Designing a minibinder against a MarR-type protein

The target was a helix-turn-helix MarR-type domain-containing protein from Alcaligenaceae, and the binder was a helical miniprotein of 91 residues.

Target sequence: MSSKRRPFFYIHQLEQLVRLQLESTLNPLGITAGQYMILSLISRHEPISSAELSRLVKITAQSMGEFIKYLERKDWILRREDPGNKRVLLIETTVAGRVLLRQCEQEVDNLEKEFFKSVSAQEMTLLEGILKKLSAGQH

Starting binder: MISRRKADQLANALIAYLRRFGKRNPKSQGLARRLIERLREARRGGTSSLRELLEELRKEFAARADDNVAREFAEMIEAILEVWDEEERRQ

Structure prediction before any mutation:
């Protein structure tokens, strides 16, 4: 009774709000929030295999393949053979993909600034610490 | 120093951006179409012609910082030039 405002309720509600705002913000750029996350990870870890990306995001190889096909069709990434292992395809961003990423990051920064405008810098530091702790604890 | 292929990719990314912007912003459609045409002409002139145009556009739109459309275009052009400069350092 007294615990009707569960933390899981707030997390769920906030996740829905963030997802809607990210999609609204990124849709004009022709990219979904999930595709942006994958493109960002490619940029940070390139050159990287599809299998390694799947492990980082913890999604199936099939789902990752669909993201990779889309990003490749948009000319935001390219795939090439690993010179040390021809069975492995390595993924890298293109210059067009890097430009798109900069646009996405700028729009997301603007969105975050507005979303967290009523949250102090000290509160943000505490929140980030709590979120990192919870994410690491899920092993 | 940047390859012709990569400079063309950057020009094409800006052109695609301008086409999407013009569709969403009818009042700016004429400006977007004119910029696309200038970019196509500069691309035909080679990488130095394209670089010169991008530098000119950066200056033009930065001077109009109070205009939200100009600010958005300046930010896009800056992103392109930053990646262009990165590519020249890699060469």
């Amino acid at each position: 009774m007294s615990s009707k405002r569960r933390p899981f309720f707030y997390i769920h509600q906030l996740e829905q709000l963030v997802r809607l705002q990210l999609e609204s913000t990124l849709n004009p750029l022709g990219i979904t929030a999930g595709q942006y996350m994958i493109l960002s990870l490619i940029s940070r870890h390139e050159p990287i295999s599809s299998a390694e990306l799947s492990r980082l995001v913890k999604i199936t190889a099939q789902s990752m393949g669909e993201f990779i096909k889309y990003l490749e069709r948009k000319d935001w990434i390219l795939r090439r053979e690993d010179p040390g292992n021809k069975r492995v395809l390595l993924i890298e961003t293109t210059v067009a993909g890097r430009v798109l990423l900069r646009q996405c990051e700028q729009e997301v920064d603007n969105l975050e600034k507005e979303f967290f405008k009523s949250v102090s810098a000290q509160e943000m530091t505490l929140l980030e610490g709590i979120l990192k702790k919870l994410s690491a604890g899920q092993h | 120093m940047i390859s012709r292929r990569k400079a063309d990719q950057l020009a094409n990314a800006l052109i695609a951006y301008l086409r999407r912007f013009g569709k969403r912003n009818p009042k700016s459609q004429g400006l977007a179409r004119r910029l696309i045409e200038r970019l196509r002409e500069a691309r035909r002139g080679g990488t130095s012609s394209l670089r010169e145009l991008l530098e000119e556009l950066r200056k033009e739109f930065a001077a109009r910082a109070d205009d939200n459309v100009a600010r958005e275009f300046a930010e896009m052009i800056e992103a392109i030039l930053e990646v262009w400069d990165e590519e020249e350092r890699r060469q």

The site centred on a target helix bearing V95, A96, R98, V99, R102, Q103, Q106 and E107, with P28, L29, G30, K74 and D75 nearby. Binder helices 1 and 4 faced this surface. No experiments were involved: all structures and binding outcomes were computational predictions. Each round edited the working design, the best binder up to that point.

Round 1. With R90I, the modelled complex seemed far more loosely bound. R90, on binder helix 4, had sat near target R98, and the variant could not be placed reliably. Removing a clash of like charges might have been expected to help, so the contacts did not explain the loss. The edit was dropped.

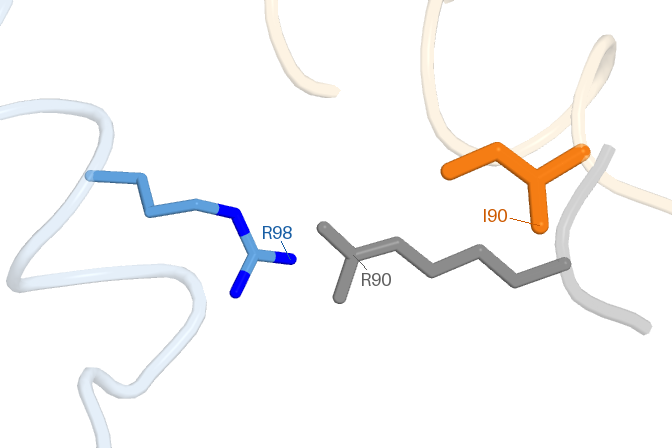
R90I is shown near target R98, with the old side chain gray, the new one orange and target residues blue. These views use one predicted model apiece and draw its polar contacts as dashes; the text goes by what most predictions agree on, which may be fewer bonds.

Round 2. Where L10I and I80D were made together, predicted affinity fell steeply. Binder L10, on helix 1, had rested against target V95, and binder I80, on helix 4, against target V99. No dependable arrangement emerged. Burying a charge beside valine was plausibly costly, though the edits were not separated. Neither was kept.

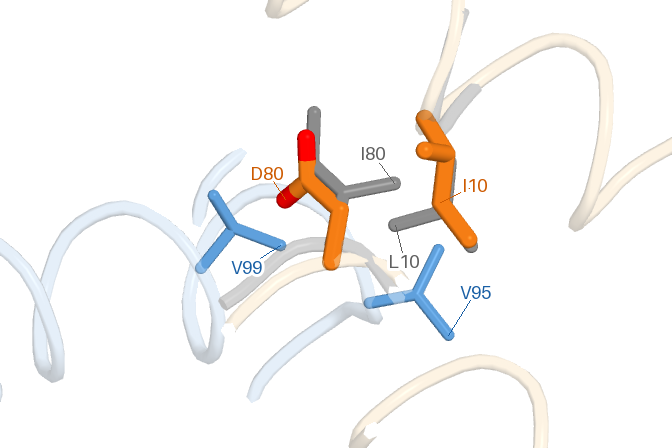
L10I and I80D are laid onto the earlier design's pose, beside target V95 and V99.

Round 3. In silico, the R90F variant's affinity declined sharply relative to the working design. An aromatic ring in place of the arginine near target R98 again left the binder's position uncertain. Perhaps this spot needed a polar side chain, and R90 stayed.

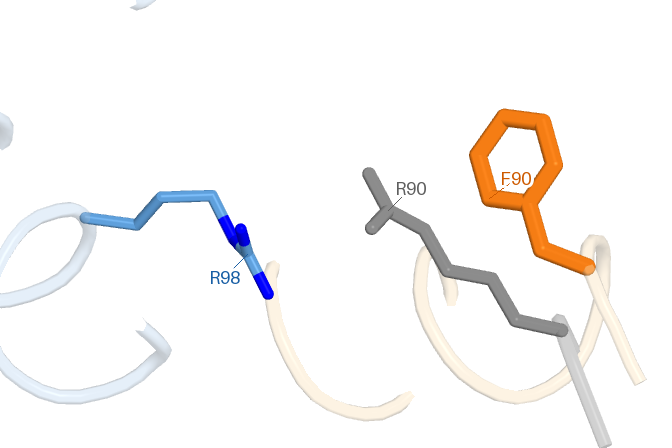
R90F is shown near target R98.

Round 4. Introduced into the working design, L10G and E75S produced a loss in predicted binding. They removed the leucine touching target V95 and the helix 4 glutamate hydrogen-bonded to target Q106. With no trustworthy model of the complex, the cause remained open, and both were discarded.

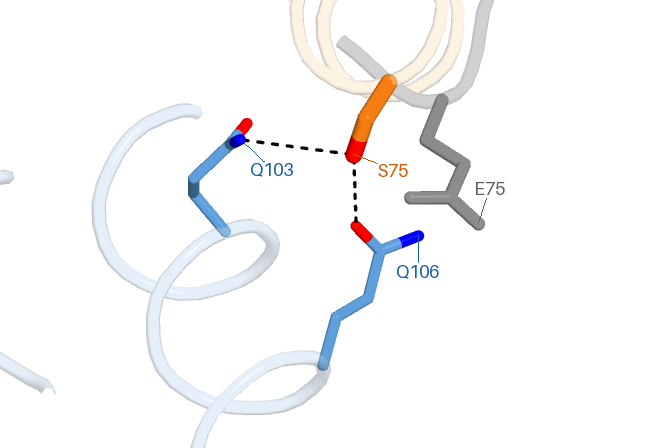
E75S is shown with target Q103 and Q106.

Round 5. With Y17L and E37R, the modelled complex seemed more tightly bound. On binder helix 1, Y17 had made no lasting contact, whereas L17 nestled against target Q103. Binder A79 also reached Q103, while binder M76 withdrew from it and from target V99. Position 37, on helix 2, made no consistent contact before or after. Leucine's fit was the likelier cause, but was not isolated. Both edits were carried forward.

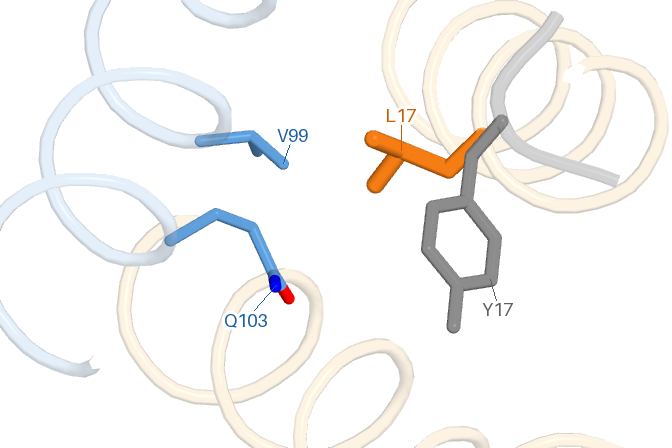
Y17L is shown with target V99 and Q103.

Round 6. Where I80V was made, predicted affinity climbed. Valine retained the contact with target V99, and binder A13 now reached that residue too. Shedding a carbon while staying hydrophobic may have let helices 1 and 4 settle more closely around V99. The edit joined the working design.

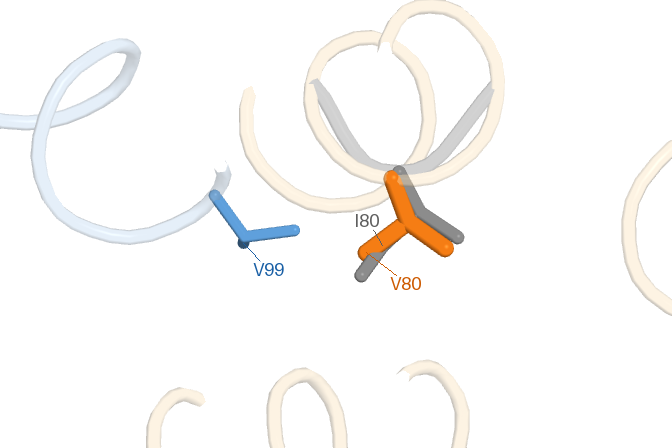
I80V is shown beside target V99.

Round 7. In silico, the affinity of the variant with L17K and A79W dropped far below the working design's. Binder K17 only grazed target Q103, while W79, on helix 4, extended alanine's contacts with target R102 and Q103 to Q106. Binder A13 lost target A96 and V99, and binder R20 lost target L29. The bulky ring, the lysine or both may have pushed helix 1 away. Neither was retained.

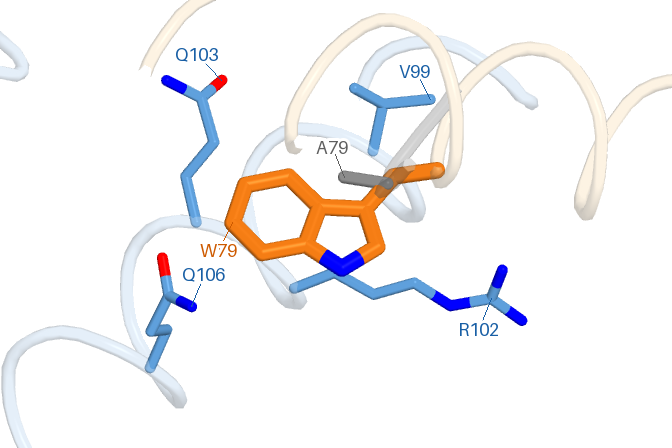
A79W is shown among target V99, R102, Q103 and Q106.

Round 8. Introduced together, E75N and A79T produced a gain in predicted binding. Binder E75 had by now lain against target Q106, near the like charge of target E107; neutral N75 hydrogen-bonded to Q106 instead. Binder T79 touched target V99 and R102 and hydrogen-bonded to target Q103, its methyl and hydroxyl suiting a partly greasy, partly polar spot. Either edit could have driven the gain, and both were carried forward.

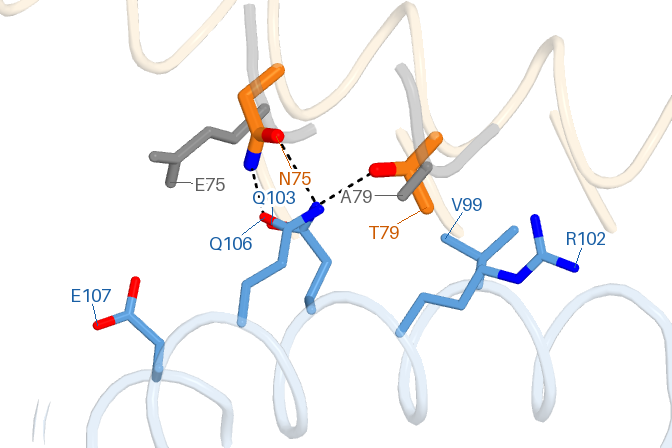
A79T and E75N are shown with target V99, R102, Q103, Q106 and E107.

Round 9. With R20N, the modelled complex seemed about as tightly bound. R20, on binder helix 1, had lain across target L29 and G30, near the positive target K74. Asparagine only skimmed that patch, so lost packing may have offset relieved repulsion. The working design was unchanged.

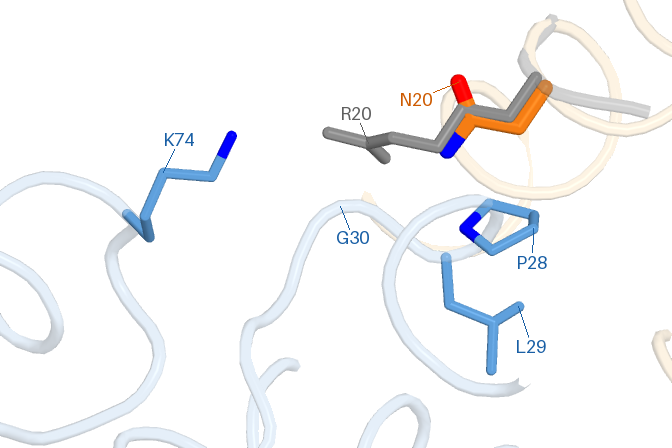
R20N is shown with target P28, L29, G30 and K74.

Round 10. Where A13I and M76V were made, predicted affinity slipped. Binder I13 met target A96 and V99 as alanine had, and V76, like the methionine, hardly reached target Q103. Binder L17 lost its contact with Q103, suggesting that extra bulk at 13 propped helix 1 away. The pair was set aside.

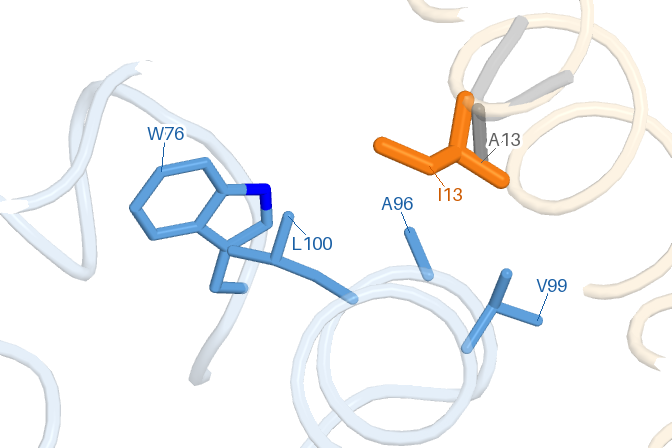
A13I is shown with target W76, A96, V99 and L100.

Round 11. In silico, the A13L variant's affinity declined steeply. Leucine added target V95 to alanine's contacts, but binder Q9 lost its hydrogen bond to target D75, and binder L10 and R20 lost target V95 and L29, respectively. This single edit supported the idea that position 13 had little spare room, and alanine stayed.

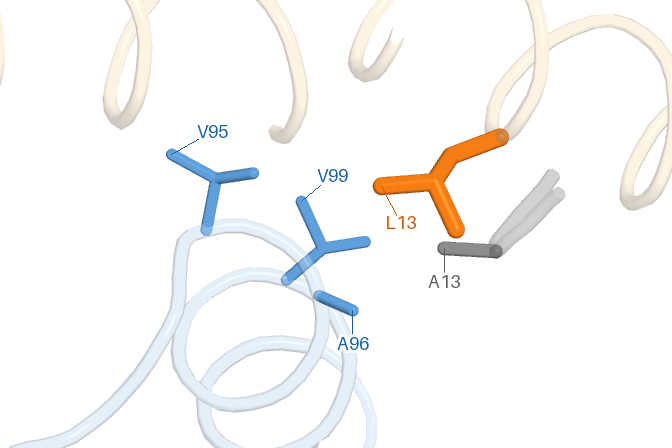
A13L is shown with target V95, A96 and V99.

Round 12. Introduced into the working design, R20N and A65P produced essentially no net change in predicted binding. Binder N20 again only brushed target P28, L29 and G30, while position 65, in a binder loop, had no persistent target contact as either residue. Neither edit was adopted.

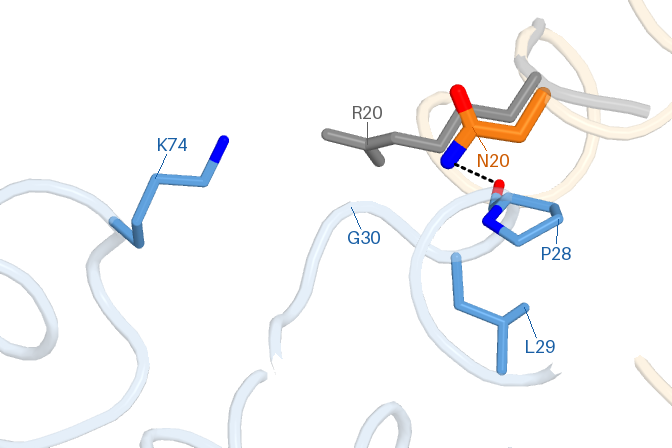
R20N is shown beside target P28, L29, G30 and K74.

Round 13. With E87N and R90I, the modelled complex seemed much more loosely bound. E87, on binder helix 4, had touched target V95 and formed a salt bridge with target R98, near binder R90. The variant could not be positioned with confidence. R90I had already done similar damage alone, so the salt bridge's worth remained unknown. Both were rejected.

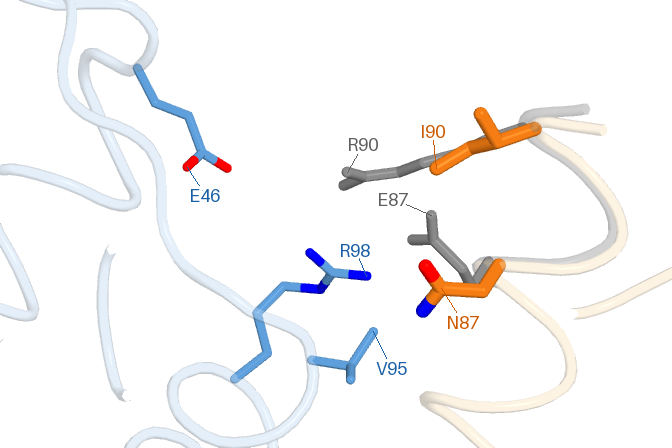
E87N and R90I are laid onto the earlier design's pose, near target E46, V95 and R98.

Round 14. Where L10G and R20N were made, predicted affinity was roughly preserved. Glycine nearly gave up leucine's contact with target V95. However, binder N20 hydrogen-bonded to the backbone of target L29, and binder Q9 to that of V95 while also meeting target T94 and A96. These contacts may have compensated, but the working design stood.

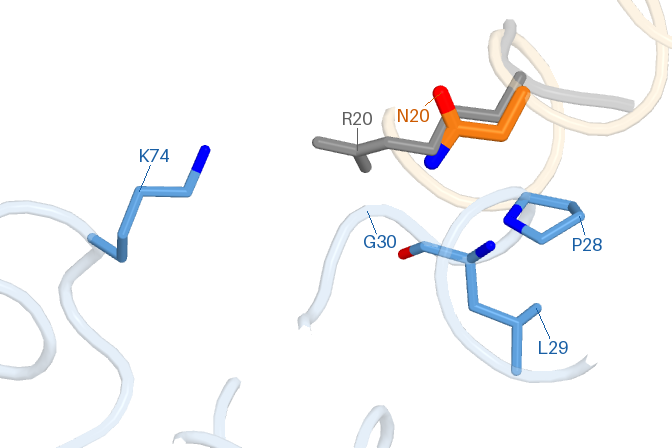
R20N is shown near target P28, L29, G30 and K74.

Round 15. In silico, the affinity of the variant with L10M and M76N fell far short of the working design's. Binder M10 still touched target V95, and binder N76 and N75 both gained hydrogen bonds to target Q103. These contacts did not account for the loss, a reminder that new hydrogen bonds need not pay off. Neither edit was kept.

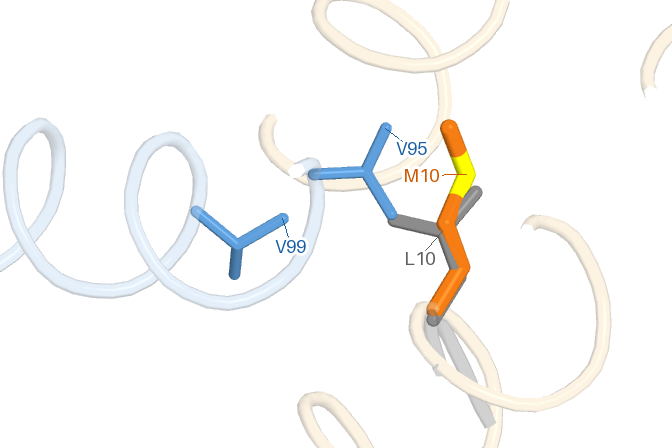
L10M is shown with target V95 and V99.

Round 16. Introduced together, L17I and R24Y produced a loss in predicted binding. Binder I17 still met target Q103, binder Y24 on helix 1 still met target P28, and binder T79 gained a hydrogen bond to target Q106. The contacts offered no clear explanation, and both edits were dropped.

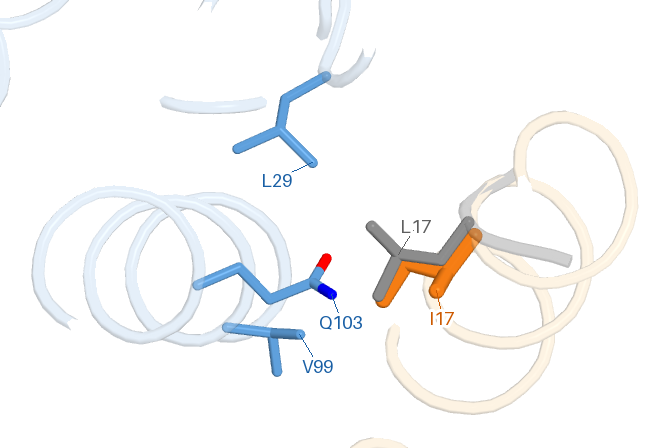
L17I is shown with target L29, V99 and Q103.

Round 17. With T79V and V83K, the modelled complex seemed more loosely bound. V83, on binder helix 4, had sat among target V95, R98, V99 and R102. The binder now adopted a different orientation, with K83 hydrogen-bonded to the backbone of target T93 and near the like charge of R98. Binder V79 lacked threonine's bond to target Q103. Either change could have dislodged the helix, and neither was retained.

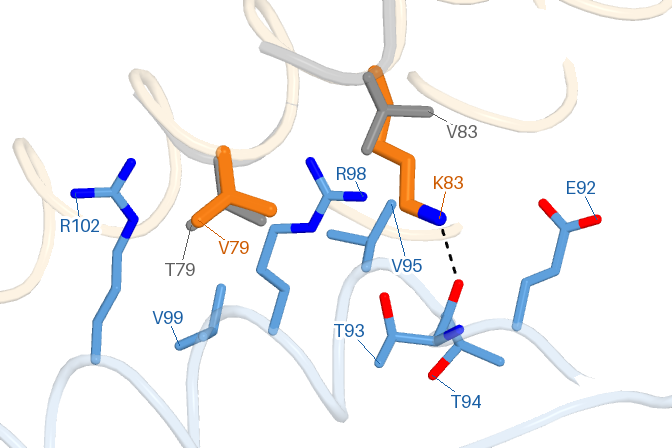
V83K and T79V are shown with the old binder laid onto the new pose, near target T93, V95, R98, V99 and R102.

Round 18. Where L10G and V83I were made, predicted affinity slipped. Binder G10 scarcely reached target V95, and binder I83 kept target R98 and V99 but lost V95 and R102. Since L10G had been tolerated alongside R20N, a poorer fit of isoleucine was a plausible, unproven cause. The pair was discarded.

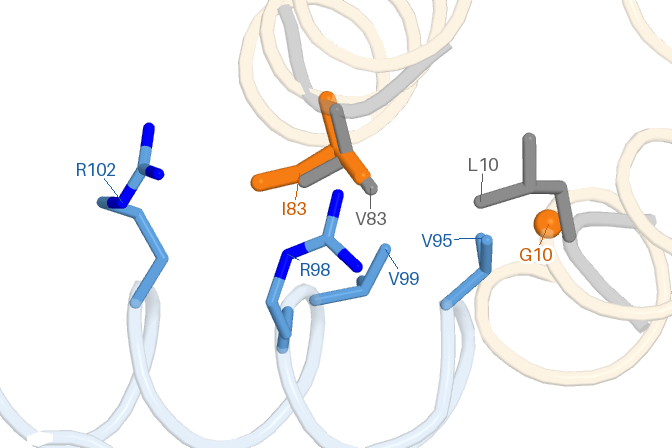
V83I and L10G are shown with target V95, R98, V99 and R102.

Round 19. In silico, the affinity of the variant with M76A and T79V declined greatly. The binder again shifted: A76 grazed target V99 rather than Q103, and V79 lay against target V95, R98 and V99, without the bond to Q103. Both T79V variants had moved, hinting that threonine's hydroxyl helped position the binder. Neither edit was kept.

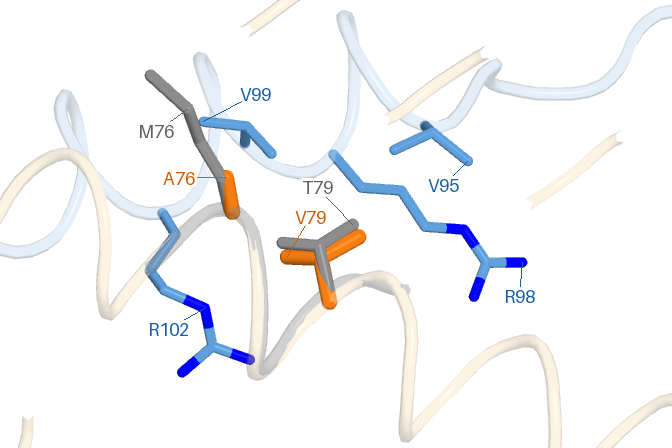
T79V and M76A are shown with the old binder laid onto the new pose, near target V95, R98, V99 and R102.

The best design overall came from round 8 and carried Y17L, E37R, E75N, A79T and I80V. It was predicted to bind far better than the starting binder, with a confidently modelled interface.

Final binder: MISRRKADQLANALIALLRRFGKRNPKSQGLARRLIRRLREARRGGTSSLRELLEELRKEFAARADDNVAREFANMIETVLEVWDEEERRQ

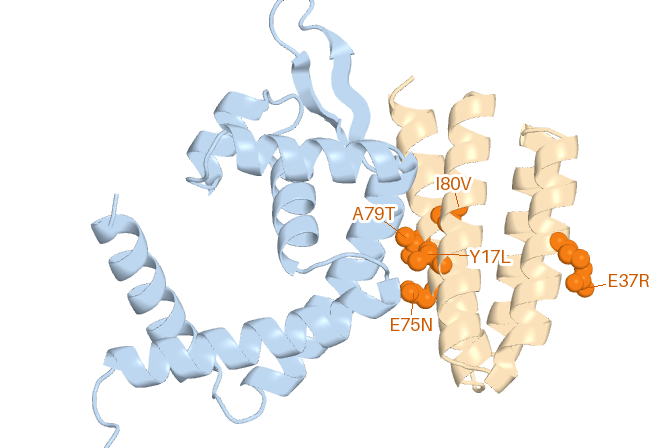
The whole final complex is shown with the target pale blue, the binder pale orange and side chains that differ from the start as orange spheres.

The predictions favored compact nonpolar side chains around target V95, A96 and V99: alanine at binder position 13 and valine at 80 and 83. Along the target's polar stretch, they favored binder L17 against Q103, T79 hydrogen-bonded to Q103, and neutral N75 bonded to Q106, although each arrived with a partner edit. Binder E82 and E86 paired with target R102, and E87 with target R98, but none was tested alone. Binder position 20 accepted asparagine, and position 10 tolerated glycine in its company.

The predictions disfavored extra bulk at binder position 13 and hydrophobic replacements for R90, despite its positive target neighbor. On the weaker evidence of paired edits, they also argued against charges at binder positions 17, 80 and 83, tryptophan or valine at 79, and replacing M76.